Designing a nanobody against a DUF433 domain-containing protein

The surface our nanobody covers is part helix and part loop, with methionines and aromatic rings lying among charged side chains. It belongs to a DUF433 domain-containing protein from Hyphomicrobiales. All the structures and binding effects here are predicted by computation, not measured.

The target: MESFDRITLEPGKMGGRPCIRGMRVTVGMIVAQIGAGHSVDDVLADFPYLEREDVMQALRYAAWRADEREVVLAGE

The starting nanobody: EVQLVESGGGVVQPGGSLRLSCVASRIISEDFVLAWYRQTPGNQRDWLATIIGYDETYYADSVKGRFTVSRDNAKNTVYLQMNSLRPEDTALYYCRDILQRYWGQGTLVTVSS

Predicted complex (target, then binder):
Amino acid sequence: MESFDRITLEPGKMGGRPCIRGMRVTVGMIVAQIGAGHSVDDVLADFPYLEREDVMQALRYAAWRADEREVVLAGE
Amino acid sequence: EVQLVESGGGVVQPGGSLRLSCVASRIISEDFVLAWYRQTPGNQRDWLATIIGYDETYYADSVKGRFTVSRDNAKNTVYLQMNSLRPEDTALYYCRDILQRYWGQGTLVTVSS
């Protein structure tokens, strides 16, 4: 079972978009760089304050959301 | 087309201060990620500092406490305030729009007595 312990959802931060560890780095920012053809190493060089697992979790989170048909939020 | 123009470089004595400017052609928003780099001849560009959105900042250890990045939204400008300058800070300084991967043309800083 995948865990997303590096993905944060804070109301009012980046419009509520999923971010990395409370930083204003969104999952979307990371995915867009990869989608443009840049490597994980390129992303880490551009965001030196990130760790490799941050990038990998962002990608897995995006994949999970892309397959989502109904959302069951934690704590419902 | 993102355009970035650096300015504010010059010659300064050790211990002095300079403020560099980076004027961006697009509206600076909370999605804007801008970083400062520097380069000496024959070497790769070294990351110095990043500002994300309005006020979230990160610094390389080599400049932490001496350099401060800030922004002026009305002027679409990001600043790099450099204090306590040392001869090893002599370099060509660049700003970069991280998400668009666009570089400015650079501004030269020389720290010498």

Numbering runs sequentially along each chain, not by an antibody scheme. The nanobody's CDR1 meets the target's Met14, Arg17 and Met29. CDR2 covers Met23, Arg24 and Tyr49, helped by framework Trp47 against the target's Pro48 and Tyr49. CDR3 faces Met29, Gln33, His38, Asp46 and Phe47. Each variant is built on the best design so far and compared with it.

1. We begin with Y58M and R101Y, and the modelled interface deteriorates sharply. In CDR2, Tyr58 lay against the target's Met23 and Tyr49. In CDR3, Arg101 hydrogen-bonded to the target's Gln33 and His38 and formed a salt bridge with Asp46. A ring goes from one site and a charge from the other, and no reliable pose emerges. Either swap could be responsible.

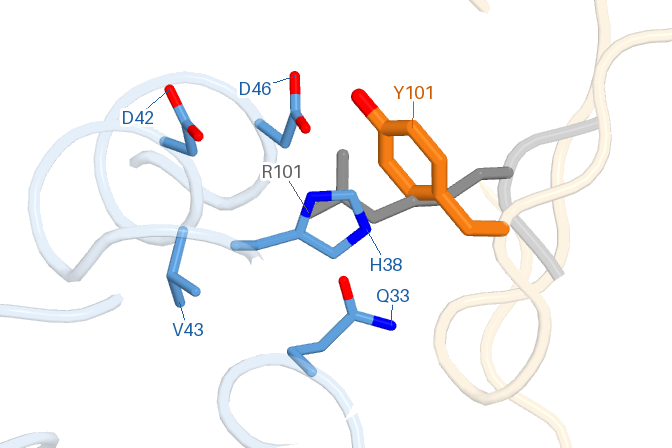
R101Y near the target's Gln33, His38 and Asp46, with the old side chain gray, the new one orange and target residues blue. Dashes in these pictures mark polar contacts in a single prediction; the text counts only contacts that most of the models share.

2. L99F, in CDR3, is computed to be very unfavorable. Leu99 rested on the target's Met29 while its backbone hydrogen-bonded to Gln33. With phenylalanine, the nanobody cannot be placed confidently. Both side chains are hydrophobic, so the trouble is probably the ring's size or shape.

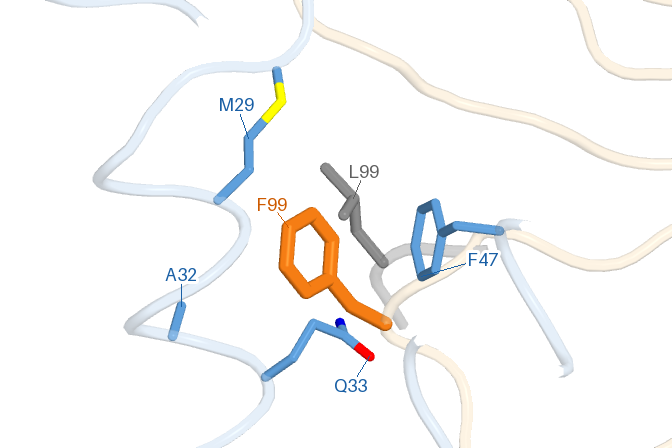
L99F among the target's Met29, Gln33 and Phe47.

3. Pairing E30R with L99F is expected to reduce affinity greatly, again leaving the pose uncertain. Glu30 in CDR1 touched the target's Met14 and formed a salt bridge with Arg17, which an arginine should repel. But L99F does great damage alone, so we learn little about position 30.

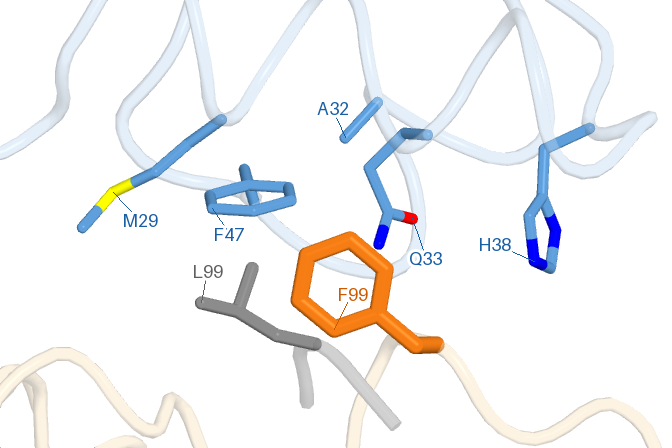
L99F with the target's Met29, Gln33, His38 and Phe47.

4. With I98E and R101N, both in CDR3, the modelled interface improves. Ile98 lay against the target's Phe47, whereas Glu98 sits near Asp46, a like charge. Asn101 gives up arginine's hydrogen bonds and salt bridge and only grazes His38. The binder's Leu99 does now reach Phe47, but the contacts hardly explain the gain, and we cannot credit either swap separately. Both carry forward in the new best design so far.

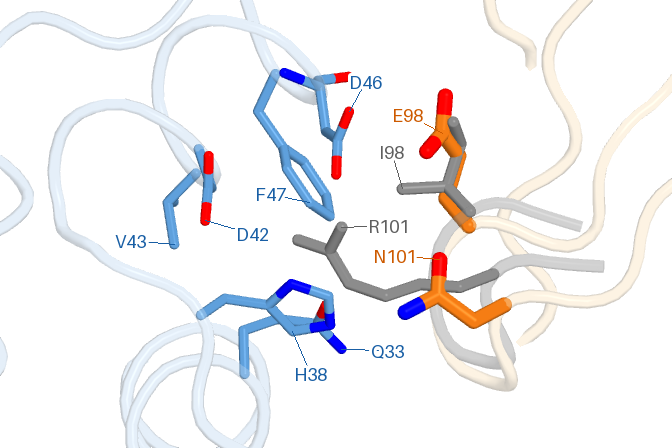
I98E and R101N facing the target's Gln33, His38, Asp46 and Phe47.

5. Next come Y58R and E98V, and the modelled interaction gets much weaker. Valine removes the like charge beside the target's Asp46, while arginine brings a charge to the largely nonpolar patch of Met23 and Tyr49. That mismatch is plausible, but with two swaps and no dependable pose, the cause stays open.

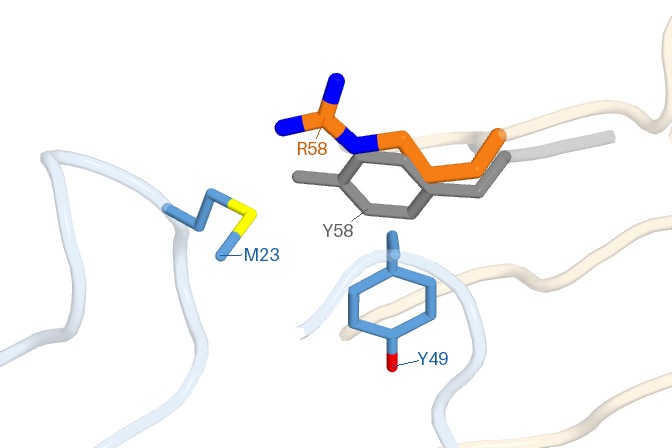
Y58R beside the target's Met23 and Tyr49.

6. R96N, alone in CDR3, is computed to be strongly unfavorable. Arg96 formed a salt bridge with the target's Asp46; the shorter, neutral asparagine makes no lasting contact. The binder's Glu98 now presses against Asp46 and Phe47, and Leu99 loses Phe47. I infer that the arginine anchors this loop and may offset the two neighboring acids.

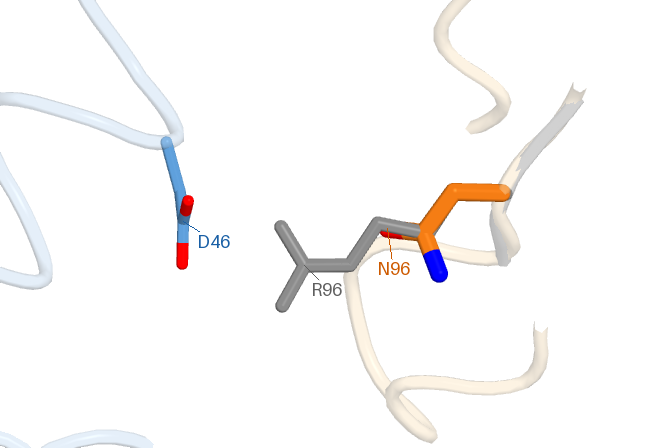
R96N and the target's Asp46.

7. N101K is expected to enhance affinity. Where asparagine just brushed the target's His38, lysine lies against it, hydrogen-bonds to Gln33 and forms a salt bridge with Asp46. Its length and positive charge probably account for this, restoring much of what the original arginine did. Lys101 joins the best design so far.

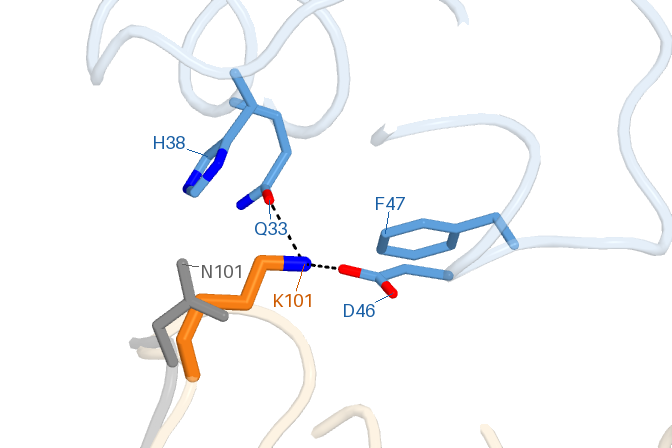
N101K with the target's Gln33, His38, Asp46 and Phe47.

8. After E98T, the modelled interaction gets weaker. Threonine removes the like charge and makes contact with the target's Asp46 and Phe47, which sounds helpful, so the contacts do not explain this result. Perhaps glutamate helps organize a loop that also carries Arg96 and Lys101. Glu98 stays.

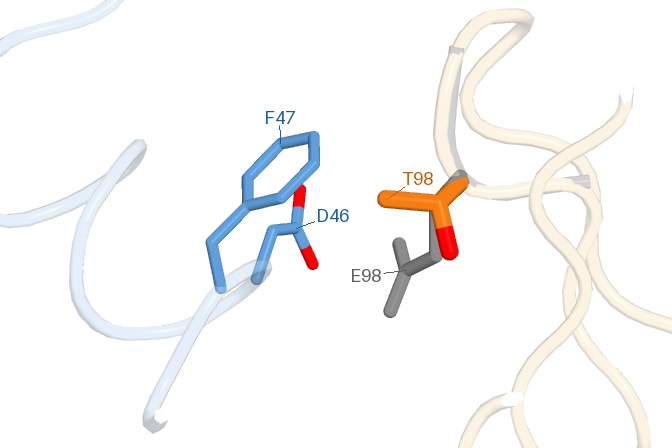
E98T next to the target's Asp46 and Phe47.

9. Now take E56Q with L99F: the modelled interface deteriorates substantially. In CDR2, Gln56 preserves glutamate's contacts with the target's Met23 and Arg24, including a hydrogen bond to the Arg24 backbone. Phe99 keeps Met29 but loses Phe47 and the backbone hydrogen bond to Gln33, and the binder's Val33 comes off Met29. That points toward the ring again, although losing the charge at 56 may contribute.

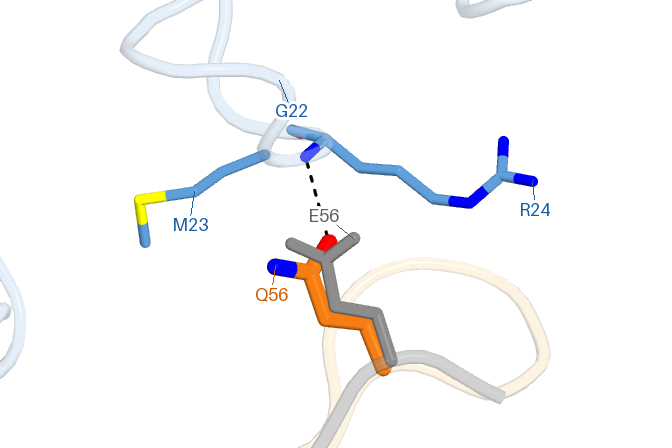
E56Q alongside the target's Gly22, Met23 and Arg24.

10. Y58E with E98K is expected to reduce affinity severely. Glutamate replaces the ring that covered the target's Met23 and Tyr49. Lysine could in principle pair with Asp46, but the binder's Arg96 and Lys101 already do. The model finds no convincing pose, and we cannot separate the two effects.

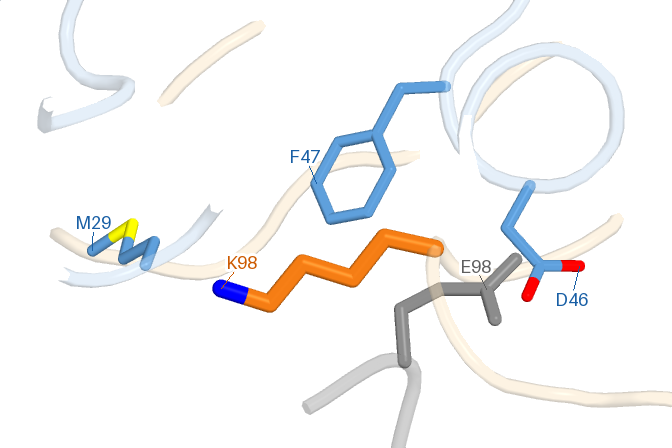
E98K near the target's Met29, Asp46 and Phe47.

11. T50S, in CDR2, leaves the modelled interaction essentially unchanged. Serine touches the target's Tyr49 as threonine did, so the methyl group appears dispensable. With nothing gained, we keep Thr50.

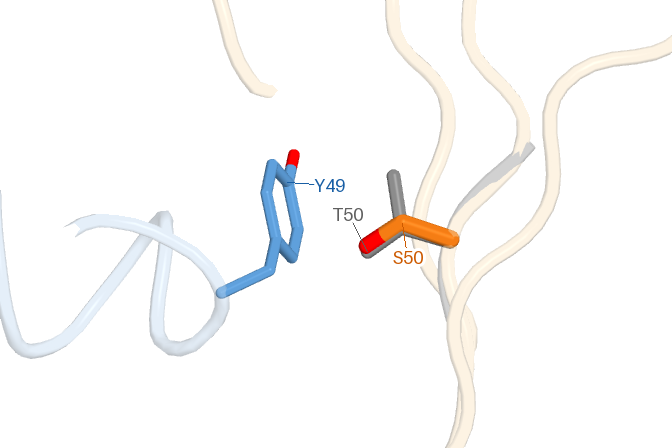
T50S against the target's Tyr49.

12. Together, E98K and L99Y are computed to be highly unfavorable, and the pose becomes unreliable. Leu99 touched the target's Met29, Phe47 and Gln33, and tyrosine may fit there as poorly as phenylalanine seems to. The charge reversal beside Asp46 could also be responsible.

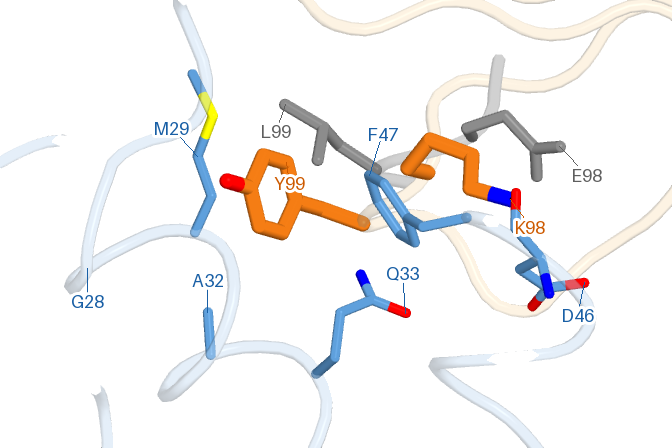
E98K and L99Y among the target's Met29, Gln33, Asp46 and Phe47.

13. With S29G and Y58F, the modelled interaction gets stronger. Neither serine nor glycine at this CDR1 position holds a contact with the target, and Phe58 covers its Met23 and Tyr49 just as tyrosine did. Dropping the hydroxyl may suit that nonpolar patch, or glycine may ease CDR1's conformation; the contacts cannot tell us. Both swaps enter the best design so far.

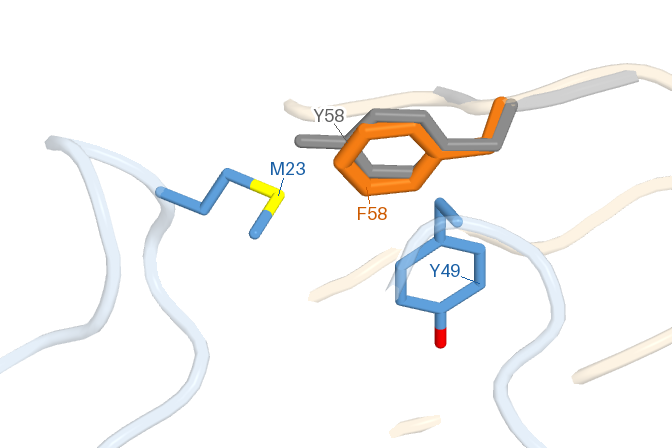
Y58F with the target's Met23 and Tyr49.

14. T50W makes the modelled interface deteriorate drastically, with no trustworthy pose. Threonine sat against the target's Tyr49, and serine served about equally well. The likely reading is that this spot accommodates small side chains but has no room for tryptophan's double ring.

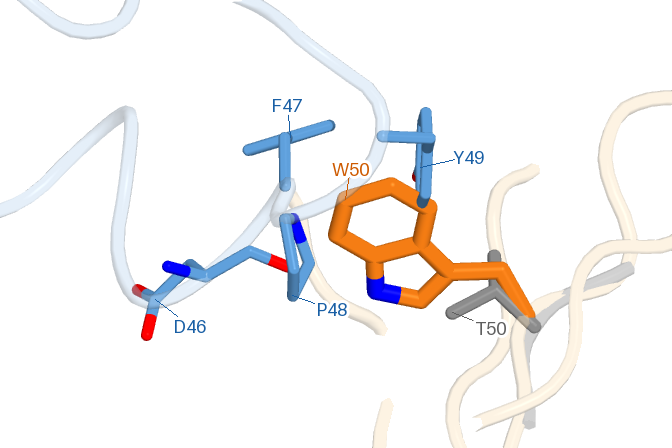
T50W laid onto the earlier design's pose, near the target's Phe47, Pro48 and Tyr49.

15. F58V is expected to reduce affinity considerably. Valine still touches the target's Tyr49 but loses Met23, and a new contact between the binder's Ile52 and the target's Val25 does not compensate. Here position 58 changes alone, and it suggests that being hydrophobic is not enough: the side chain needs the breadth to span both partners.

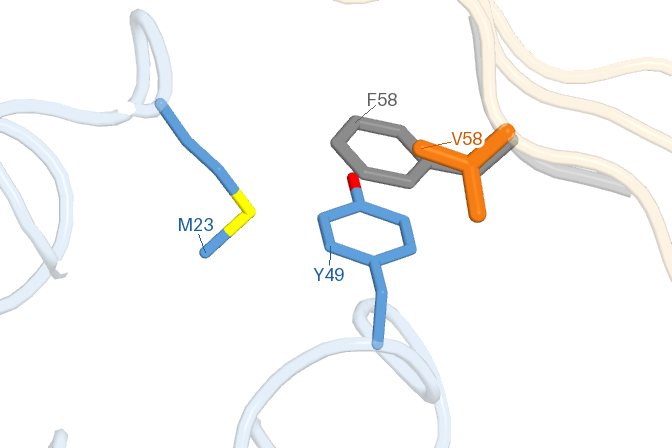
F58V beside the target's Met23 and Tyr49.

16. The combination of E30D and E98M is computed to be unfavorable. The shorter Asp30 scarcely reaches the target's Met14 and Arg17, and the binder's Asp31 also loses its salt bridge to Arg17. Met98 lies against the target's Asp46 and Phe47, while Leu99 slips off Phe47. Both loops give something up, so either swap may contribute.

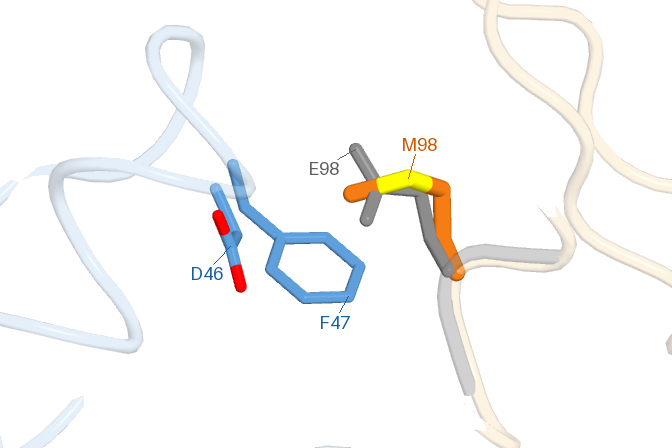
E98M by the target's Asp46 and Phe47.

17. For I52R with E56R, both in CDR2, the modelled interaction gets far weaker. Ile52 rested on the target's Arg24 and Tyr49, and Glu56 on Met23 and Arg24, hydrogen-bonding to the latter's backbone. Two new arginines beside Arg24 probably bring repulsion and crowding, though no credible pose is available to show it.

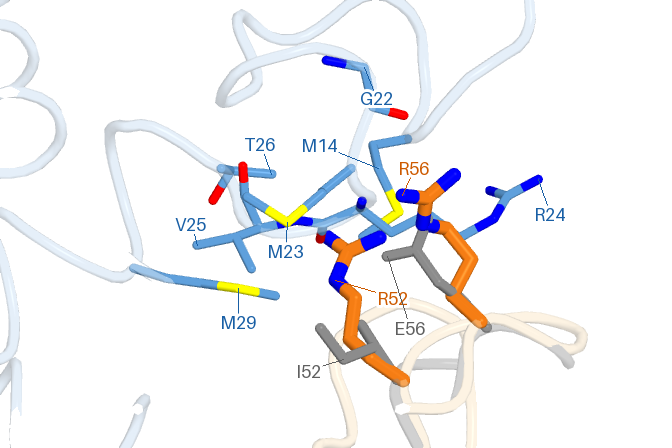
I52R and E56R laid onto the earlier design's pose, near the target's Met23, Arg24 and Val25.

The best design overall is variant 13, which differs from the start by S29G, Y58F, I98E and R101K. Its interface is confidently predicted, and its modelled interaction is much stronger than the starting nanobody's.

Its sequence: EVQLVESGGGVVQPGGSLRLSCVASRIIGEDFVLAWYRQTPGNQRDWLATIIGYDETFYADSVKGRFTVSRDNAKNTVYLQMNSLRPEDTALYYCRDELQKYWGQGTLVTVSS

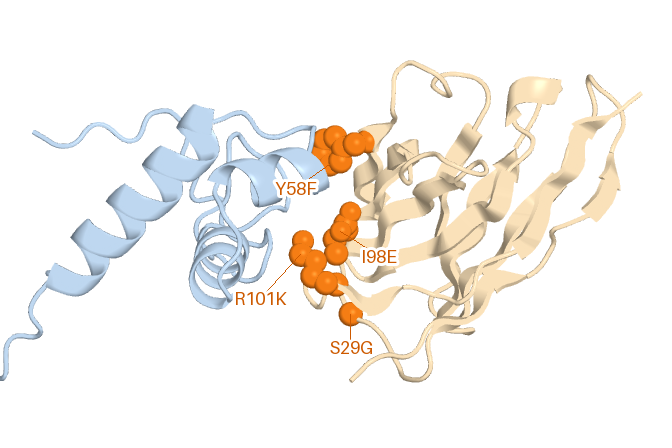
The final complex, with the target pale blue, the binder pale orange and the side chains that differ from the start as orange spheres.

So what does this target want? Around its Asp46, the predictions favor long, positive side chains: arginine at binder position 96 and lysine at 101, which also reaches Gln33 and His38. They prefer glutamate to threonine at 98, despite the like charge, and leucine at 99, against Met29 and Phe47.

Around the target's Met23 and Tyr49, they favor an aromatic ring at binder position 58 and a small residue at 50. The best design also retains Ile52 and Glu56 by the target's Arg24, and Glu30 and Asp31 paired with Arg17, though none of these is tested alone.

The predictions argue against a ring at 99, bulk at 50, a short side chain at 58 and losing the charge at 96. More tentatively, they discourage placing arginines opposite the target's own.